# Designing a nanobody against holo-[acyl-carrier-protein] synthase

The target is bacterial holo-[acyl-carrier-protein] synthase: MEIIGIGIDLQEIAPFKKQLQNHQQRFFSRLFTAGEREYCESKKNPAQHYAARFCAKEAAVKAVSSRADALITHFEIVSDEKKPKLVISSVEKDRPSFLDEVKFMVTLSHTDQYAVAQVLAFLA

The starting nanobody, numbered sequentially along its chain, is: EVQLVESGGGLVQAGGSLGLSCSASGLTSPLYESGWYRQAPGKQREFVARIFDNGGTDYADTVKGRFTISRDNAKNTVYLQMNSLKPEDTAVYYCSSISRRFDEYWGQGTLVTVSS

Predicted structure:
């Protein structure tokens, strides 16, 4: 196992709540995949789920930054019922090829006001 | 009050080039992402290109290899260099940005007409 890097990101939840209240669908499609939007909007409090996913993708960008110039659009958070996973986006194909070799571990947390995510990027 | 102002639109012959610029004023937080969208008559507004705060760029398939987005952070200005222009590129081009606080801004648009 070779560690590439670690990333962390902290984000206020309120801006996402404001965008949901204003019905800004273009804003969310700008930053999130259809799958991420479907998941988040199925939740009682979508804003915190959106903020957490933004944090995770930003943390991933930071985690690989020594080896690749990544964008948040290269990543997707896929949720099953138990644990979110950070994966390479299936819809964005124009990305640094190095990302396809990388493995990720992600953890998320939040308060009422903030979301935080940490990502470890490594080669198996 | 934040304002985005596009400039550089005009009439150009097919095969020609045109540069657009978008100046931001009144910013209260740094920009996270800036981009260009376009709307042809009778069509929906579509994505053209964007640039993130880390310098990464993203393009619509229809413009890859012909258009280049760039920015000058000191001037709070985003540019779109359009080369090998086609009549199908005729549209109103809009600048749009998202701040680090996730406020979304739109310009008024600038008309680009590509004649055959």
């Amino acid at each position: 196992m070779e560690i590439i890097g670690i990333g962390i990101d902290l984000q206020e939840i309120a801006p996402f709540k404001k965008q949901l209240q204003n019905h800004q669908q273009r804003f969310f499609s700008r930053l999130f995949t259809a799958g991420e939007r479907e998941y988040c909007e199925s939740k009682k409090n979508p804003a915190q789920h959106y903020a957490a996913r933004f944090c995770a993708k930003e943390a991933a960008v930071k985690a690989v930054s020594s080896r690749a110039d990544a964008l948040i659009t290269h990543f997707e958070i896929v949720s099953d019922e138990k644990k979110p996973k950070l994966v390479i986006s299936s819809v964005e194909k124009d990305r640094p090829s190095f990302l396809d070799e990388v493995k990720f571990m992600v953890t998320l947390s939040h308060t009422d006001q903030y979301a935080v995510a940490q990502v470890l990027a490594f080669l198996a | 009050e934040v304002q985005l102002v596009e400039s550089g639109g005009g009439l150009v012959q097919a095969g020609g080039s045109l540069g657009l610029s978008c100046s931001a004023s009144g910013l209260t937080s740094p920009l996270y992402e800036s981009g260009w969208y376009r709307q042809a008559p009778g069509k929906q507004r579509e994505f053209v290109a964007r640039i993130f705060d880390n310098g990464g760029t993203d393009y619509a398939d229809t413009v890859k290899g012909r258009f280049t987005i760039s920015r000058d952070n000191a001037k709070n200005t985003v540019y779109l260099q359009m080369n090998s222009l086609k009549p199908e590129d005729t549209a109103v081009y809009y600048c749009s940005s998202i701040s680090r606080r996730f406020d979304e801004y739109w310009g008024q648009g600038t008309l680009v007409t590509v004649s055959s």

All structures and binding effects here are computed, not measured.

## The binder's three CDR loops

Is a mutant with Y to I at position 32, R to Y at 50 and E to W at 104 an improvement or a regression? A large predicted regression. No reliable complex emerges. Originally, binder Y32 and R50 hydrogen-bond to target E58 and the R30 backbone, while binder E104 pairs with R30's charge. Any of these losses could matter.

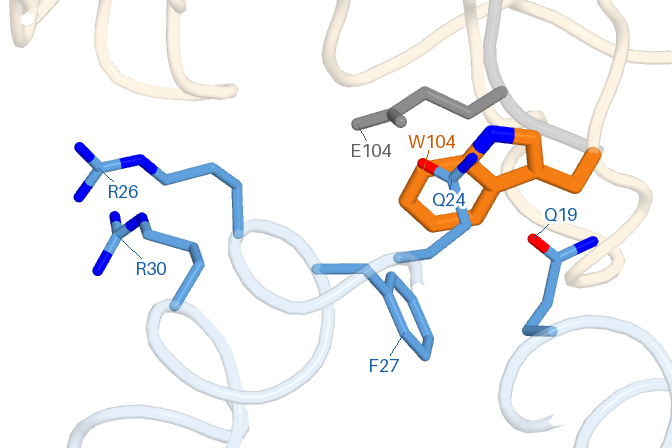
E to W at 104 near target R26, F27 and R30, with the old side chain gray, the new orange and the target blue. The close-ups each come from a single predicted structure, whose polar contacts are dashed; the text goes by what most predictions agree on, which may be fewer bonds.

How do E to I at position 33, G to P at 56 and D to R at 58 change affinity? They are predicted to lower it sharply, leaving the pose uncertain. Binder E33's salt bridge to target R30 goes, and proline restricts a backbone near target L71, but their effects cannot be separated.

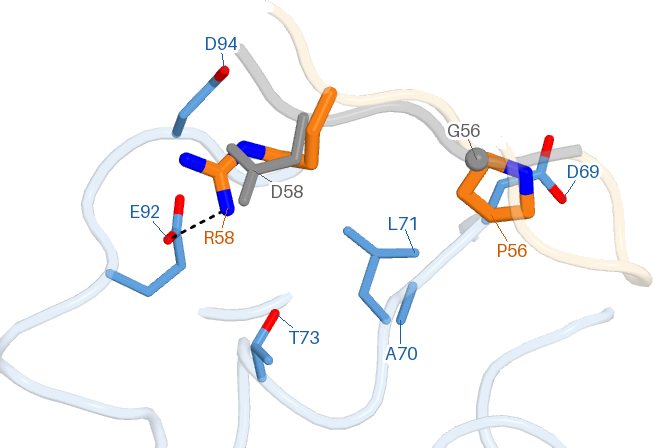
D to R at 58 and G to P at 56, near target L71, E92 and D94.

Would R to T at position 50, R to H at 100 and F to W at 102 make a stronger or weaker binder? Weaker, in the prediction. Binder T50 loses the hydrogen bond to target R30, and H100 loses the salt bridge to target E58. Binder W102 still lies against target P15, F16, F27 and F54, but gives up Q11 and L31.

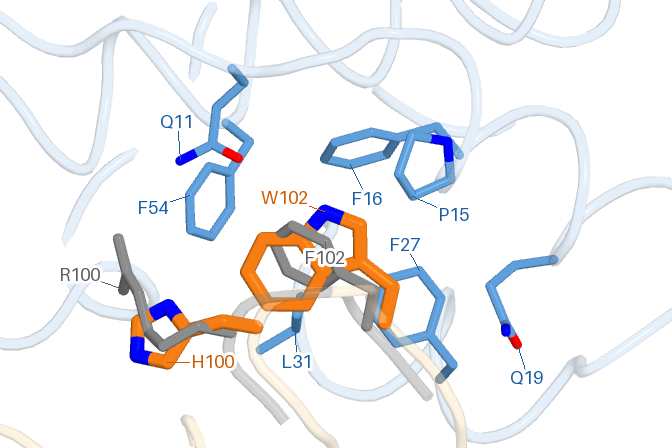
F to W at 102 and R to H at 100, with target P15, F16, F27 and F54.

## CDR3 and CDR1 around target R30

Does S to E at position 97 improve on the current lead? No, it is a predicted regression. Binder S97 only grazes target R30, and glutamate finds no lasting partner despite its complementary charge. Meanwhile, binder S96 loses its backbone hydrogen bond to R30, and binder Y32 leaves target I72.

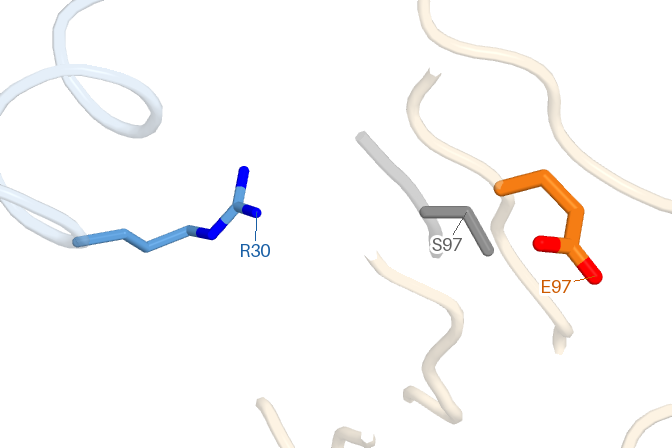
S to E at 97, beside target R30.

What does S to R at position 97 do to affinity? Predicted affinity falls steeply, with no dependable pose. Charge repulsion from target R30 is possible, but glutamate also hurt, so size may be the shared problem.

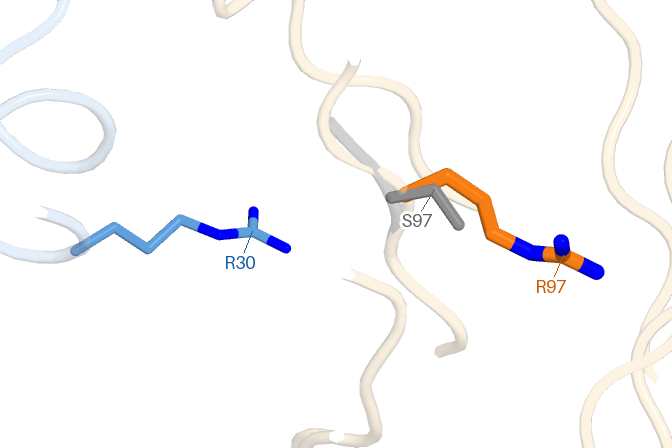
S to R at 97 near target R30, overlaid on the earlier design's pose.

Is binding stronger or weaker with R to A at position 50, S to Y at 96 and I to V at 98? Much weaker, as computed, and the binder cannot be placed with confidence. All three original residues touch target R30, binder S96 through two kinds of hydrogen bond, so the mutations disturb one anchor from several sides.

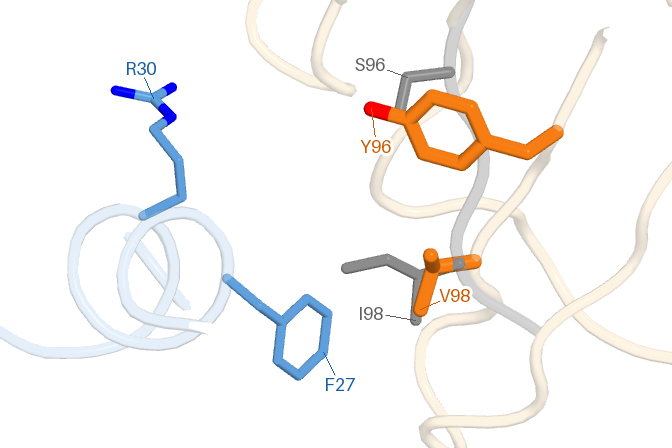
I to V at 98 and S to Y at 96, with target F27 and R30.

Are E to D at position 33, T to K at 57 and I to Y at 98 a step forward or back? A long step back in predicted binding, with no settled pose. Aspartate may be too short to reach target R30, or tyrosine too bulky where binder I98 meets target F27. Binder T57 had only brushed target L71.

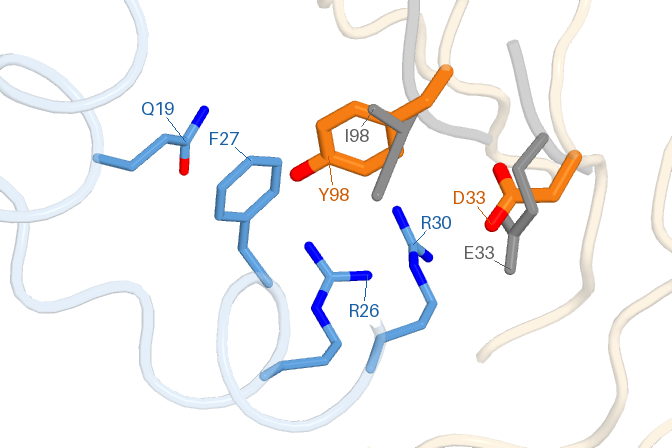
I to Y at 98 and E to D at 33, with target F27 and R30.

How does Y to L at position 32 affect affinity on its own? It is expected to lower it greatly, and no trustworthy complex forms. Binder Y32 packs against target F54, E58 and I72 and hydrogen-bonds to E58. Leucine is hydrophobic but lacks the ring and hydroxyl, which suggests that greasiness alone is insufficient here.

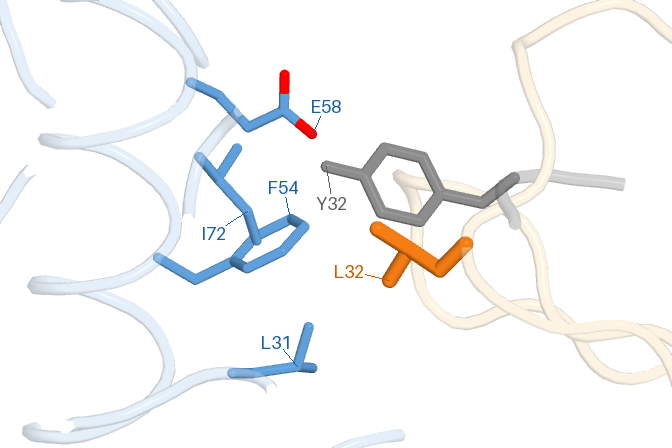
Y to L at 32, among target F54, E58 and I72.

Would S to N at position 97 strengthen or weaken binding? The prediction is far weaker binding. Asparagine makes no stable target contact, binder S96 loses both hydrogen bonds to target R30, and binder Y32 again leaves target I72. Acidic, basic and neutral replacements all hurt, so serine's small size probably helps position its neighbours.

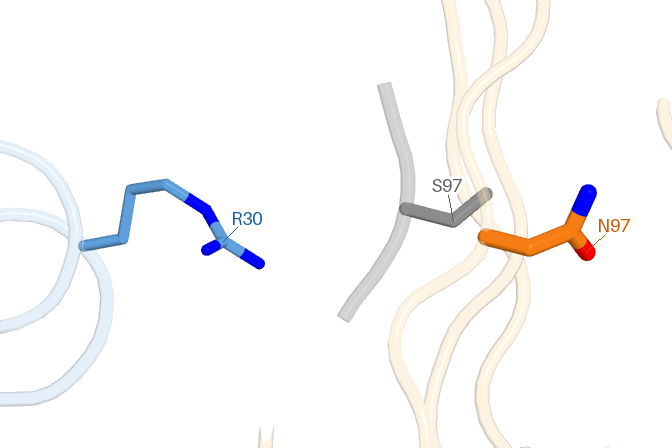
S to N at 97, beside target R30.

## CDR3 near target P15 and CDR2 near target L71

Is R to D at position 101 an improvement or a regression? A predicted improvement, and this mutant becomes the current lead. Either residue merely skims target P15, so local contacts do not explain the gain. Elsewhere, binder Y37 adds a hydrogen bond to target R30.

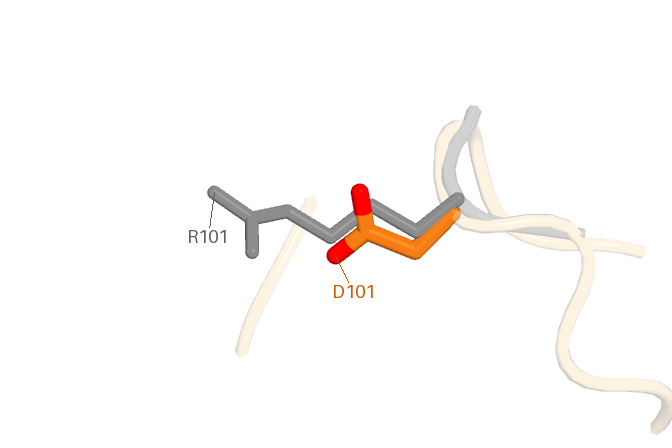
R to D at 101, with no target residue near enough to draw.

How does F to M at position 52 change affinity? It lowers predicted affinity substantially. Binder F52 covers target L71 and I72, whereas methionine here keeps only L71. Binder D58 also ends up near the like-charged target D94, which may add to the cost.

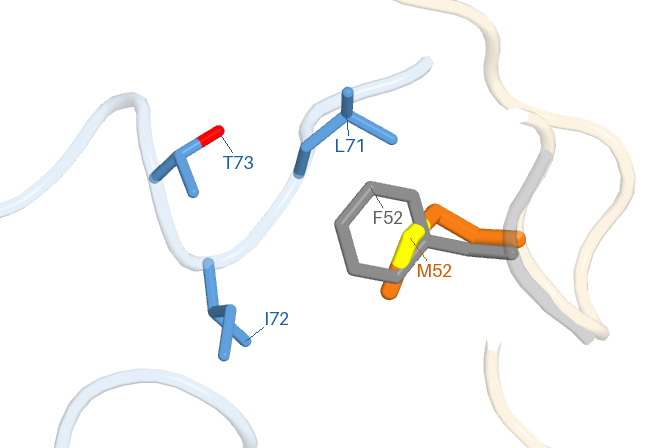
F to M at 52, with target L71, I72 and T73.

Would R to Q at position 50, I to K at 98 and F to H at 102 give a stronger or weaker binder? A far weaker one is predicted, without a credible pose. Binder I98 and F102 both rest on target F27, so charged or polar replacements plausibly suit that oily surface poorly. Binder R50's contact with target R30 is altered too.

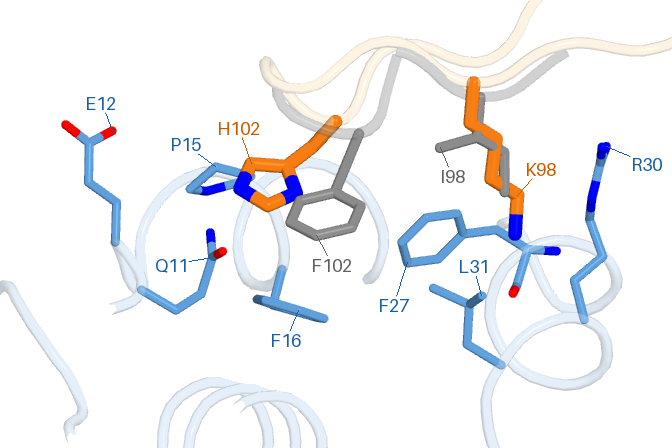
F to H at 102 and I to K at 98 near target F16, F27 and R30, overlaid on the earlier design's pose.

Is D to S at position 58 better or worse than the current lead? Neither; predicted binding is on par, and the lead stays. Serine removes a negative charge beside target E92 but makes only glancing contact with target L71, E92 and D94.

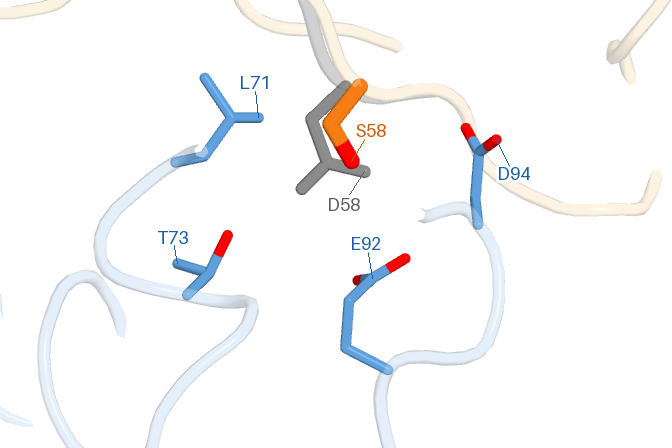
D to S at 58, near target L71, E92 and D94.

What does I to F at position 98 do to affinity? It is computed to lower it. The ring keeps target F27 and R30 and reaches L31, but binder F102 loses L31 and binder F52 loses target I72. The extra bulk seems to displace its neighbours.

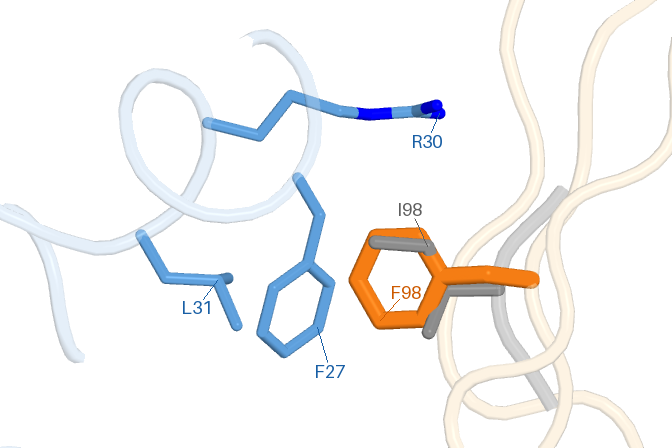
I to F at 98, against target F27, R30 and L31.

Would F to I at position 102 make binding stronger or weaker? Stronger, by prediction, and this mutant is the new lead. Isoleucine retains target Q11, P15, F16, F27 and F54 and the backbone hydrogen bond to Q19. Binder I98 takes over target L31, and binder E104 settles against F27. The smaller side chain may let CDR3 fit better, although binder F52 loses target I72.

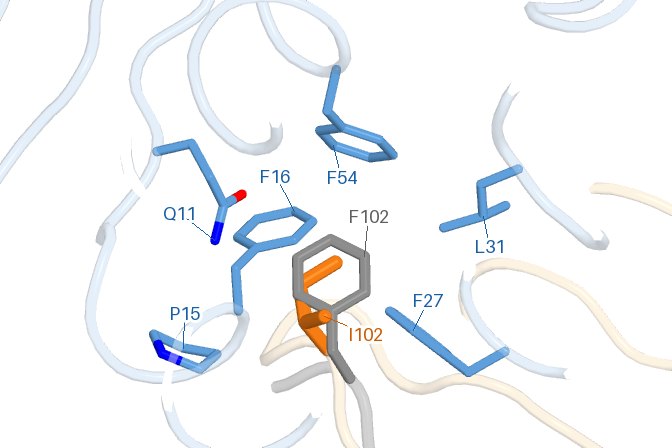
F to I at 102, among target P15, F16, F27 and F54.

Does D to S at position 58 help or hurt this new lead? Neither; predicted binding is again comparable, and the mutation is not kept. Serine hardly reaches target E92, so removing the like charge appears insufficient by itself.

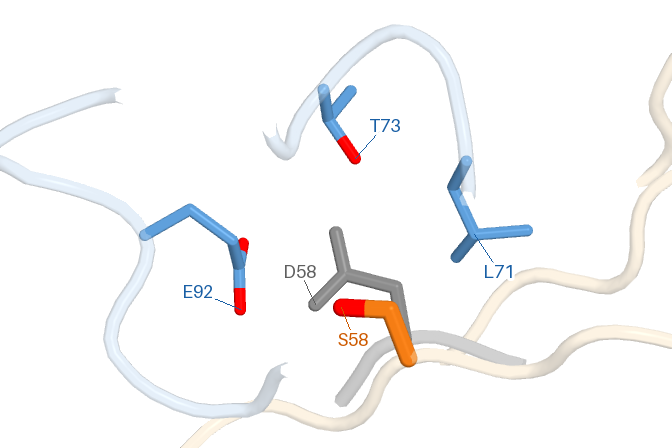
D to S at 58, near target L71, T73 and E92.

## Target R30 and the stretch facing CDR2

How does S to G at position 96 change affinity? Modelled affinity drops. Both the side-chain and backbone hydrogen bonds to target R30 disappear. Glycine has no hydroxyl, and its flexibility may loosen the backbone as well.

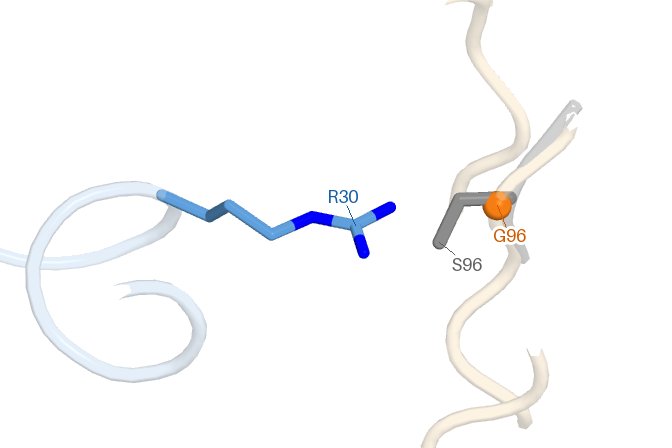
S to G at 96, beside target R30.

Is the binder stronger or weaker with E to L at position 33, F to M at 52 and D to S at 58? Stronger in the prediction, so all three enter the current lead. Binder L33 gives up the salt bridge to target R30, while M52 now packs against target V61, L71 and I72. Binder S58 hydrogen-bonds to target E92 and the D94 backbone, binder Y59 also bonds to D94, and binder R50 switches from R30 to L71 and a salt bridge with E92.

Earlier, methionine alone hurt and serine alone was neutral, while leucine is never tested alone. The gain may therefore depend on the combination, or on I102 already being present.

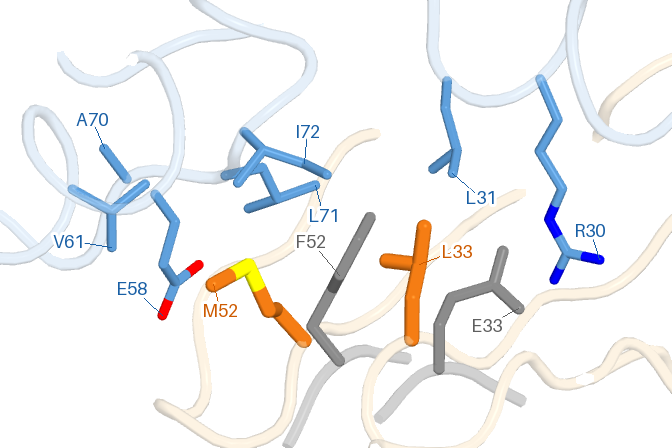
F to M at 52 and E to L at 33, with target R30, V61, L71 and I72.

Is R to S at position 50 an improvement or a regression? A predicted regression, so arginine stays. Binder R50 lies along target L71 and T73 and pairs with E92. Short, uncharged serine keeps only a faint touch on L71.

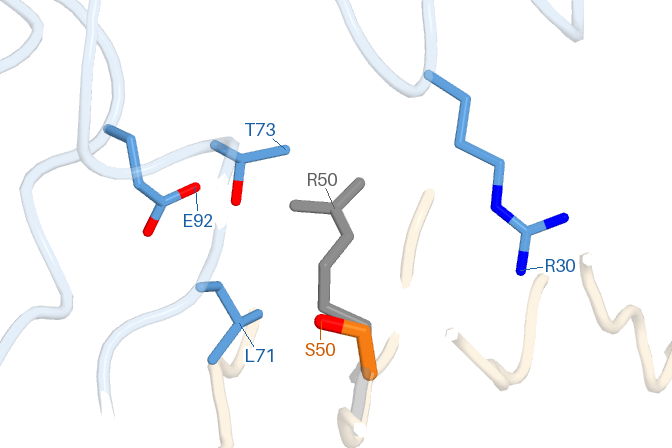
R to S at 50, near target L71, T73 and E92.

## What the target wants

The best design carries L33, M52, S58, D101 and I102, and is predicted to bind far better than the start, with a confidently modelled interface: EVQLVESGGGLVQAGGSLGLSCSASGLTSPLYLSGWYRQAPGKQREFVARIMDNGGTSYADTVKGRFTISRDNAKNTVYLQMNSLKPEDTAVYYCSSISRDIDEYWGQGTLVTVSS

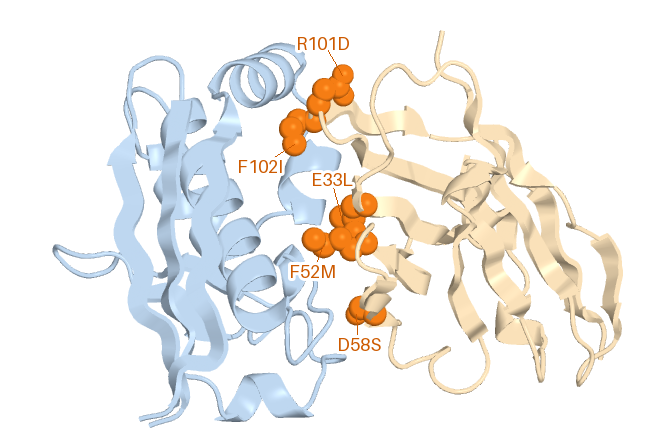
The final complex, with the target pale blue, the binder pale orange and the changed side chains as orange spheres.

The predictions favor moderately sized, branched hydrophobic residues at binder positions 98 and 102, covering target P15, F16, F27, L31 and F54. They favor tyrosine at 32, for packing and for bonding to target E58, which binder R100 also engages. Target R30 is held by binder Y37, S96 and E104, with a small serine preferred at 97. Aspartate beats arginine at 101, for unclear reasons.

In CDR2, the predictions favor arginine at 50 to reach target E92, with methionine at 52 on target V61, L71 and I72 and serine at 58. Those last two appear in an improved design only alongside L33 and I102. The changes to avoid are larger residues at 97, phenylalanine at 98, glycine at 96, leucine at 32, serine at 50 and methionine at 52 on its own.